# Substitutions in a minibinder against an Ewingella americana regulator

The target is a putative DNA-binding transcriptional regulator from Ewingella americana.

Target sequence: MSELADLLRQGSLTAKEIMAQIGVSQATLSRRLAEQSDVRKIGRGKSTRYALLRPVGGESEFPLYRIDTQGHAEQIGSIVSIWPAESCAFETADGQCALFDGLPWFITDMRPQGFLGRAWGRDVSALLALPEDIKLWNESQTLLALSRHGNETVGNLIVGQAAYQQWALKPDESAVAWRGKISAFEDLAQKSLAGKRWALRQGGNSQSLAFLSSIRRSQLPTF

Starting minibinder: DELEVIAYQEGDNFAILIRSEDGKSLFLQKVGNRFVVPVLDSEGELLRVVRHRGPFTEESLEEVMRRLMEGLSPEQRAFVERALEAIKQVYFPR

Folding the sequences together gives this model.
């Protein structure tokens, strides 16, 4: 492990900071940077920094795509996993860069929750040997899961080339999958005290809900 | 011409199903700061799905439902408009 790599493992630095800390000239630094294949230049101009790449599932750069309502994808930037552990950089398509001590909020927010999250979490955890409870995933595990199997998560973002390629092959959820989810919801709601049912009825020039039931079961004791 | 409306609340998350007498379905599922709205025809085939990343509000719901109606037949749009009214009465009562 080079002196440069050891230094950058603690965090990204400017060229000036590197030269000051290891006591080398610009020419020597340029040569050492050229020899170090896992060091990435991030940002531009005076904000240029150097970071040591950190593999997550064998990759260190994860393109971020936005999907519009017509199903078209646009790459809006990339997540770059770097040292120290759990850190990343987000580089926009127009060259802006931001550093994070973990995943950016817009990536963390991609984790599905509730009904969809539990099903997805069970499937992905089995495939990747992760905890079944998504709340137990660390930042790298979250990024890995989203980049490998985030093609069907709720929302308009996809992170990682693998998830994007899978989304491109299957741009929409199937009718069979949705019919199954709706059927399961219907069964749940009809059997639950939290489930409610109405009928929407025409009343003159307006429509209004007529409440039908909030409790499912004649098995409740009577007084 | 009656619609069936079934809803279920789980903390801040919820789902609502709207079903017409001829079997059209609209389902909205809200999880955290996003929601998704598939629409199925009377044969159970998927007509369209719209996803929204952001809070569930009367404004975002209306925008999603407008997007959902793009490319639908007049009969299908009428169903979606009635479904919108039902959803608004459940979550945004007057």
């Amino acid at each position: 492990m080079s002196e440069l790599a050891d230094l950058l493992r603690q965090g990204s630095l400017t060229a000036k900071e590197i030269m000051a800390q290891i006591g080398v000239s610009q020419a020597t630094l340029s040569r050492r940077l050229a020899e170090q294949s896992d060091v990435r230049k991030i940002g531009r101009g005076k904000s240029t920094r150097y970071a040591l790449l950190r593999p997550v599932g064998g990759e260190s750069e994860f393109p971020l795509y936005r999907i519009d309502t017509q199903g078209h994808a646009e790459q809006i930037g990339s997540i770059v996993s770097i040292w120290p552990a759990e850190s990343c950089a987000f580089e926009t398509a127009d060259g802006q860069c931001a550093l994070f001590d973990g995943l950016p909020w817009f990536i963390t927010d991609m984790r599905p929750q509730g009904f969809l999250g539990r099903a997805w979490g069970r499937d992905v955890s089995a495939l990747l040997a992760l905890p079944e409870d998504i709340k137990l995933w660390n930042e790298s595990q979250t990024l890995l899961a989203l980049s490998r199997h985030g093609n069907e998560t709720v929302g308009n973002l996809i992170v990682g080339q693998a998830a994007y390629q899978q989304w491109a092959l299957k741009p929409d959820e199937s009718a069979v999958a949705w019919r199954g989810k709706i059927s399961a919801f219907e069964d749940l709601a009809q059997k639950s005290l939290a489930g409610k049912r109405w009928a929407l009825r025409q009343g003159g020039n307006s429509q209004s809900l007529a409440f039908l039931s909030s409790i499912r079961r004649s098995q409740l004791p009577t007084f | 011409d009656e619609l069936e409306v079934i809803a279920y609340q789980e903390g801040d998350n919820f789902a609502i199903l709207i079903r017409s007498e001829d079997g059209k379905s609209l389902f909205l599922q809200k999880v955290g700061n996003r929601f998704v709205v598939p629409v199925l025809d009377s044969e159970g085939e998927l007509l369209r799905v719209v996803r929204h990343r952001g809070p569930f509000t009367e404004e975002s719901l209306e925008e999603v439902m407008r997007r959902l109606m793009e490319g639908l037949s007049p009969e299908q749009r009428a169903f979606v408009e009635r479904a919108l009214e039902a959803i608004k009465q459940v979550y945004f009562p007057r």

All structures and binding outcomes described here were predicted by computation, not measured.

Round 1. Changing binder Val5 to Thr and Gln89 to His was predicted to weaken binding. Val5, in the first strand, had shared a backbone hydrogen bond with target Trp198 and rested against it, while Gln89, in the second helix, had hydrogen-bonded to the target backbone at Gln207 and Leu209. The variant could not be placed reliably, and the starting sequence remained the working design.

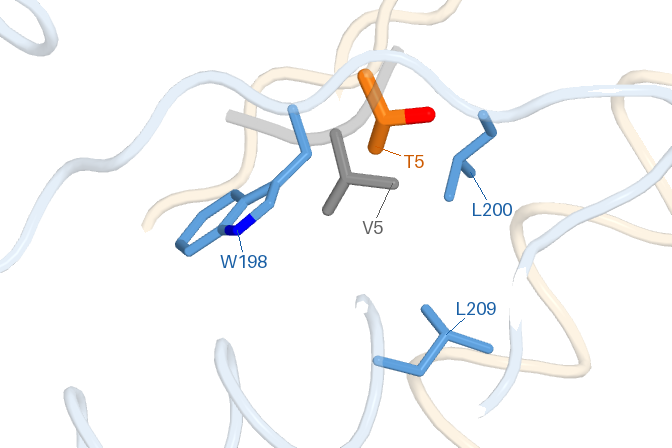
Val5 to Thr near Trp198, Leu200 and Leu209, with the old side chain gray, the new one orange and target residues blue. In every panel, a dashed line is a polar contact in that particular model; the description keeps to bonds found in a majority of the models.

Round 2. With binder Glu4 to Gly and Phe27 to Leu, predicted affinity fell. Glu4 had formed a salt bridge with target Arg197, and Phe27, in the third strand, had lain against target Trp178, Ile182 and Phe185. No dependable pose emerged, but glycine cannot keep the bridge and leucine offers less surface to that hydrophobic patch. Both were discarded.

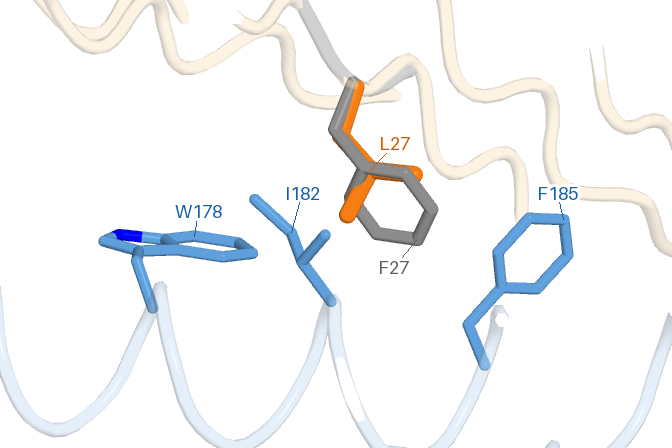
Phe27 to Leu, overlaid on the earlier pose, with target Trp178, Ile182 and Phe185.

Round 3. Binder Pro38 to Leu with Arg53 to Glu was computed to be unfavorable and was dropped. Pro38, in the fourth strand, had sat against target Trp178, a contact that suits proline's ring. Arg53, in the fifth strand, had no consistent partner. The variant's position was uncertain.

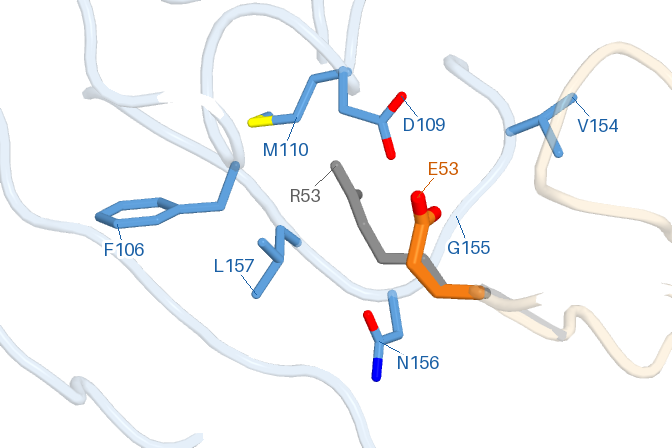
Arg53 to Glu, overlaid on the earlier pose, near target Asp109, Asn156 and Leu157.

Round 4. The milder binder substitutions Arg53 to Lys and Ala86 to Ser were expected to hurt. Lysine preserved the charge, and Ala86, in the second helix, had only grazed target Leu200 and Leu209. These contacts did not explain the loss of a reliable pose, and neither change was kept.

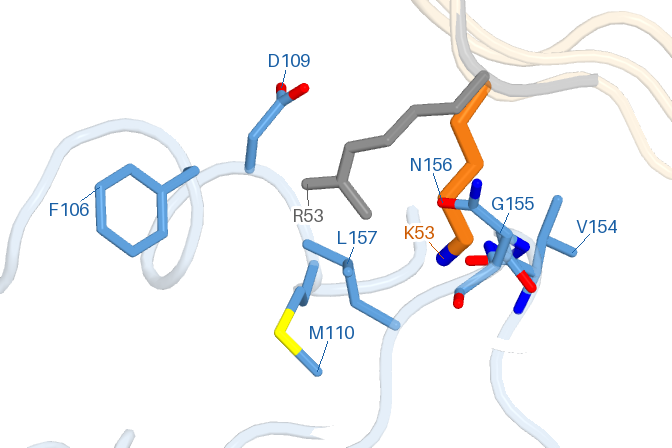
Arg53 to Lys, overlaid on the earlier pose, near target Asp109, Asn156 and Leu157.

Round 5. Predicted affinity decreased with binder Phe27 to Ile and Gln29 to Trp, both in the third strand. Isoleucine may have covered Phe27's patch poorly, or tryptophan may have been too bulky where Gln29 had brushed target Leu116. No trustworthy pose settled the question, and the working design stood.

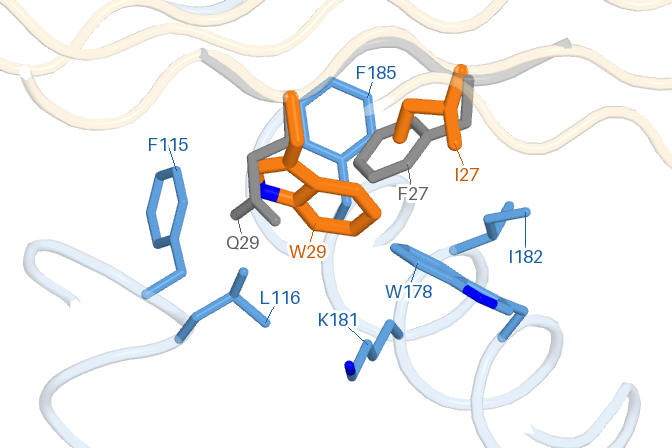
Gln29 to Trp and Phe27 to Ile, overlaid on the earlier pose, with target Leu116, Trp178 and Phe185.

Round 6. Binder Pro38 to Ser and Arg82 to Ile were together predicted to weaken binding. Serine put a small polar group where proline had met target Trp178, and isoleucine could not supply the side-chain hydrogen bond from Arg82, in the second helix, to target Gln207. The pose was unresolved and the pair was set aside.

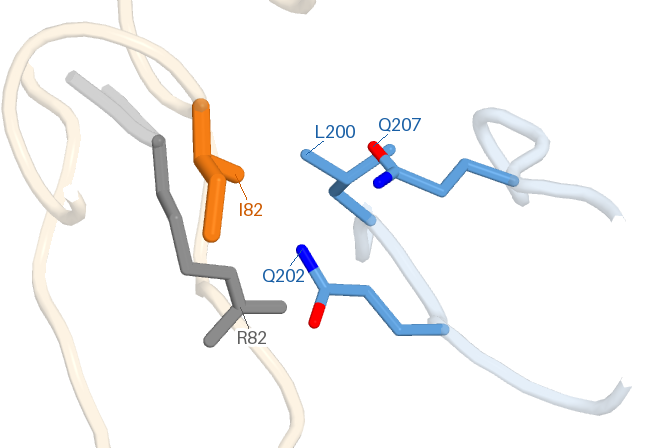
Arg82 to Ile near target Leu200, Gln202 and Gln207.

Round 7. When binder Glu10 went to Asp and Pro38 to Thr, predicted affinity fell. Glu10, in the first strand, had leaned on target Phe115, which the shorter aspartate might not reach. Again the variant had no clear placement and was dropped. Every Pro38 replacement had now fared badly, though always alongside another substitution.

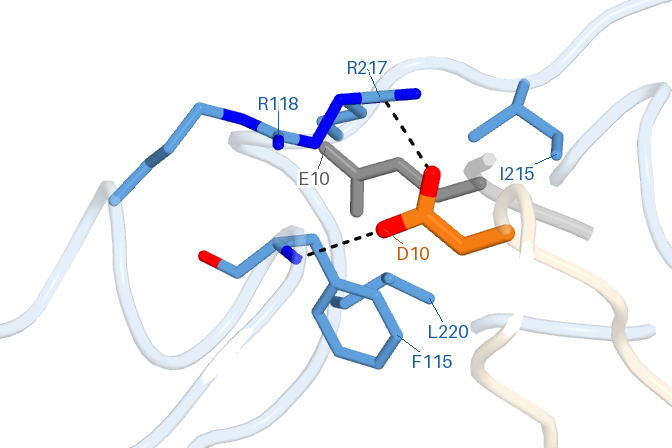
Glu10 to Asp near target Phe115 and Arg118.

Round 8. Binder Arg34 to Glu with Arg53 to Glu was computed to be strongly unfavorable. Neither arginine, in the fourth and fifth strands, had held a steady contact. Two new negative charges near target Asp109 may have been repelled, a tentative inference without a credible pose. Neither was retained.

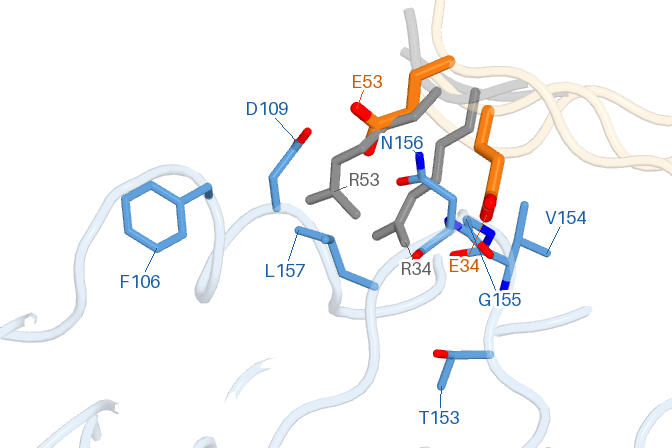
Arg53 to Glu and Arg34 to Glu, overlaid on the earlier pose, near target Asp109, Val154 and Asn156.

Round 9. Binder Leu3 to Glu and Glu45 to Arg, both in loops, left predicted affinity about the same. Glu3 kept leucine's backbone hydrogen bond and packing with target Leu200, suggesting that the side chain mattered little. Arg45, like the glutamate, only skimmed target Arg179. The working design was unchanged.

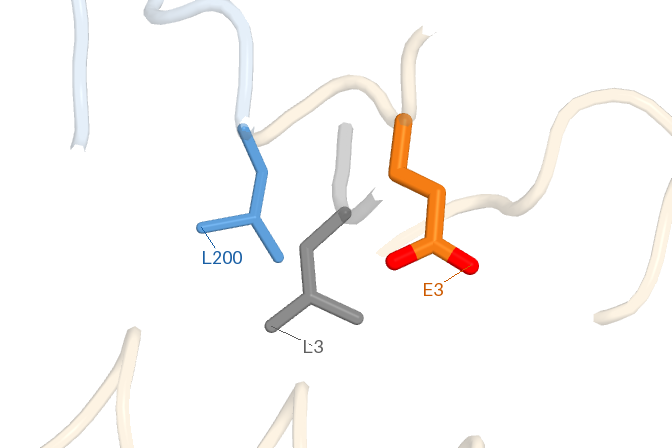
Leu3 to Glu beside target Leu200.

Round 10. Binder Glu4 to Trp with Asn13 to His was expected to hurt. Asn13, in the second strand, had no regular contact, whereas replacing Glu4 again removed the partner of target Arg197. That loss may have outweighed any relief from the like charge of nearby target Glu186. The variant lacked a convincing pose and was discarded.

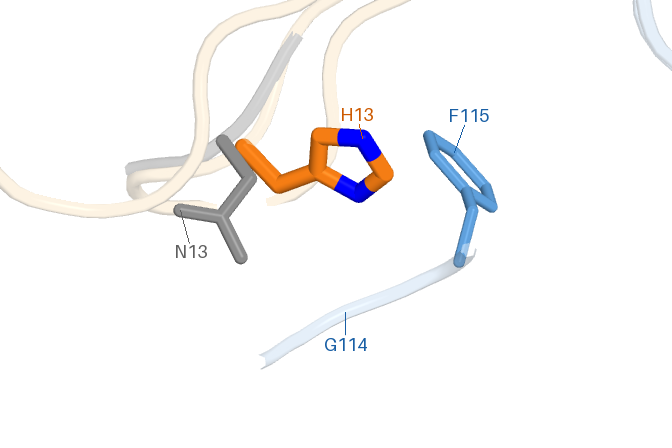
Asn13 to His, overlaid on the earlier pose, near target Gly114 and Phe115.

Round 11. Predicted affinity decreased with binder Phe27 to Met and Val49 to Ala, so neither was kept. Val49, in the fifth strand, had made no lasting contact. The new pose was uncertain, but leucine, isoleucine and methionine had all accompanied losses, hinting that the patch around target Trp178 preferred an aromatic ring.

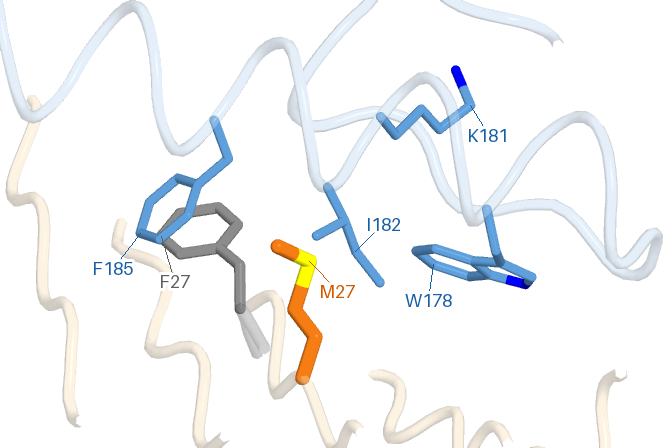
Phe27 to Met with target Trp178, Ile182 and Phe185.

Round 12. With binder Gly32 to Arg and Arg34 to Asn, predicted affinity rose. Neither position had engaged the target steadily before. Arg32, in a loop, now formed a salt bridge with target Asp109 and hydrogen-bonded to its backbone, while Asn34 lightly touched target Val154, Gly155 and Asn156. Moving the positive charge may have suited Asp109 better. Both entered the working design.

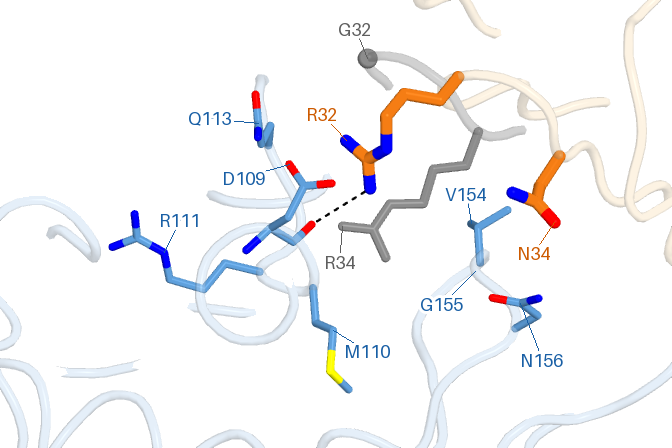
Arg34 to Asn and Gly32 to Arg near target Asp109, Val154, Gly155 and Asn156.

Round 13. Binder Glu2 to Arg and Leu40 to Asn were predicted to weaken binding greatly. The first reversed a loop charge that had paired with target Arg201. The second put a polar amide in the fourth strand, where leucine had covered target Ile182. Either could have caused the loss of a dependable pose, and both were dropped.

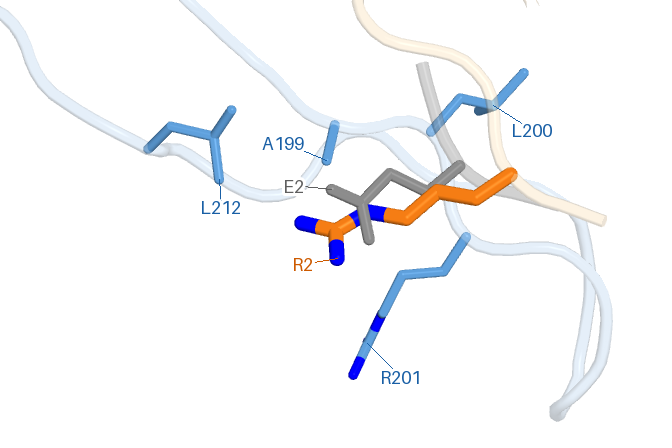
Glu2 to Arg near target Ala199, Leu200 and Arg201.

Round 14. The first-strand binder substitutions Gln9 to Lys and Glu10 to Arg were computed to be unfavorable. Glu10 had by now been hydrogen-bonding to the backbone of target Gly114, whereas Arg10 lay against target Leu220 instead. Lys9 traded a glancing contact with target Ala194 for others at Arg216, Ser218 and Pro221. Added positive charge probably suited this arginine-bearing region poorly, and the pair was not kept.

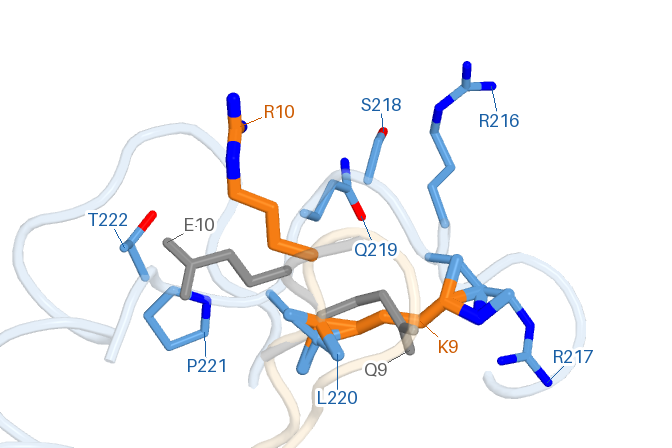
Glu10 to Arg and Gln9 to Lys, with the old binder overlaid on the new pose, near target Arg216, Leu220 and Pro221.

Round 15. Binder Val36 to Thr with Glu45 to Ala made no appreciable difference to predicted affinity. In the fourth strand, the similarly shaped threonine stayed against target Trp178 and exchanged target Val154 for Pro171. Position 45 remained at the fringe of the interface. The working design stayed as it was.

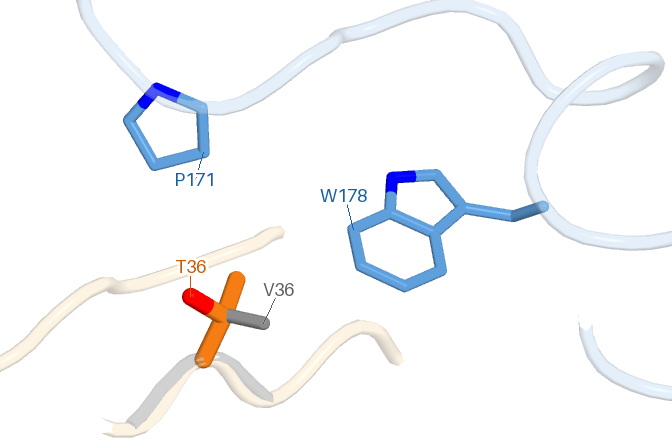
Val36 to Thr, with the old binder overlaid on the new pose, beside target Pro171 and Trp178.

Round 16. Predicted affinity increased sharply with binder Arg53 to Thr and Gln89 to Leu. Arg53 had come to rest on target Asn156. Thr53 hydrogen-bonded to that residue's side chain and backbone and packed against target Trp105 and Leu157, so a compact side chain with both hydroxyl and methyl groups appeared to fit better than a long charged one. Leu89 settled against target Leu209, which glutamine had by then only grazed. Both were carried forward, their separate shares unknown.

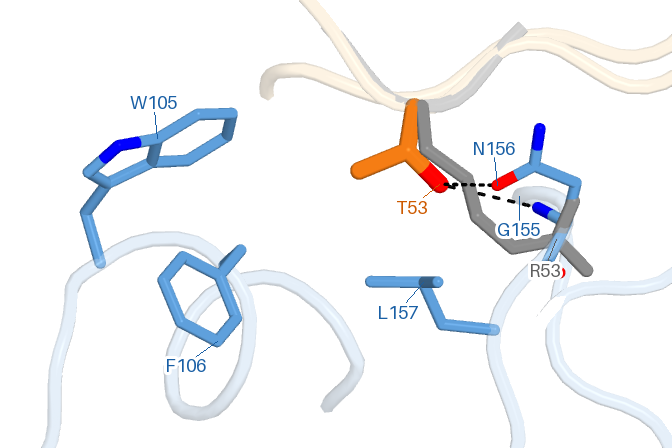
Arg53 to Thr, with the old binder overlaid on the new pose, near target Trp105, Asn156 and Leu157.

Round 17. Binder Ala7 to Pro and Arg32 to Trp were predicted to strengthen binding. Arg32 had shifted to hydrogen-bond with target Arg111 and Gln113, close to the former's like charge. Trp32 lay against target Asp109 and Gln113 without that repulsion, which may have helped. Pro7, in the first strand, gave up alanine's backbone hydrogen bond to target Lys196 and its packing on Trp198, only brushing Phe185 and Leu200. Binder Glu2 and Leu3 also lost contacts, suggesting that this edge had become dispensable. Both substitutions were kept.

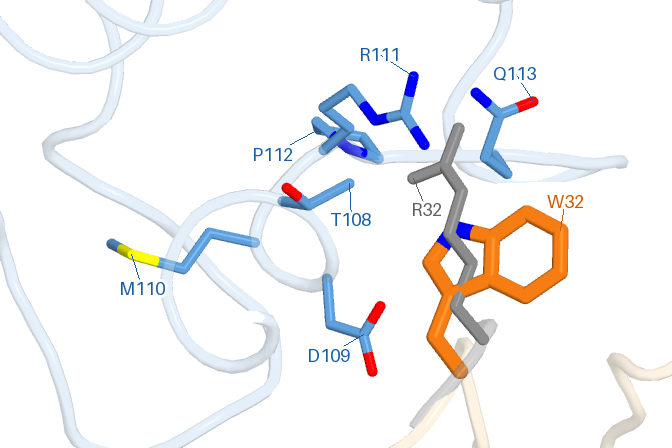
Arg32 to Trp near target Asp109, Arg111 and Gln113.

The best design overall carried Pro7, Trp32, Asn34, Thr53 and Leu89. Its predicted binding was far stronger than that of the start, and its interface was modelled with confidence.

Final minibinder: DELEVIPYQEGDNFAILIRSEDGKSLFLQKVWNNFVVPVLDSEGELLRVVRHTGPFTEESLEEVMRRLMEGLSPEQRAFVERALEAIKLVYFPR

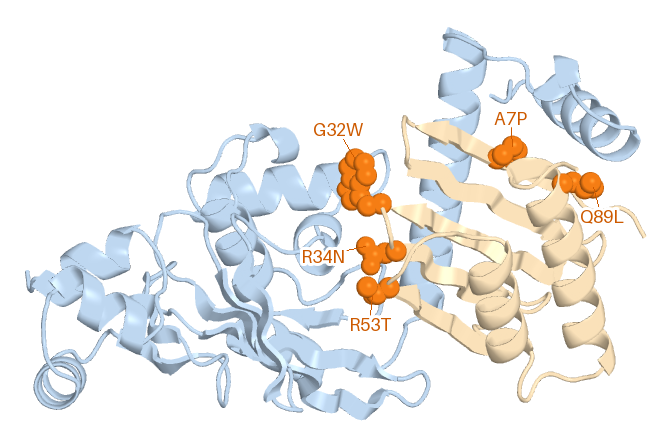
The final complex, with the target pale blue, the binder pale orange and side chains that differ from the start as orange spheres.

Against this target, the predictions favored a hydrophobic binder sheet covering target Trp178, Ile182 and Phe185. Aromatic Tyr8 and Phe27 lay on that patch, supported by nonpolar Leu17, Val36, Pro38, Leu40 and Leu46. Around it, binder Glu10, Arg19 and Arg51 formed salt bridges with target Arg118, Glu186 and Glu173, respectively.

They also favored uncharged side chains at the neighboring site: bulky Trp32 and hydrogen-bonding Asn33 and Asn34 at target Asp109, and compact Thr53 at target Trp105, Asn156 and Leu157. Positions 3 and 45 appeared tolerant. The changes to avoid, each seen only in paired substitutions, were removing the ring at 27, replacing Pro38, making 40 polar, shortening or reversing the charge of Glu10, and placing glutamate at 34 or 53.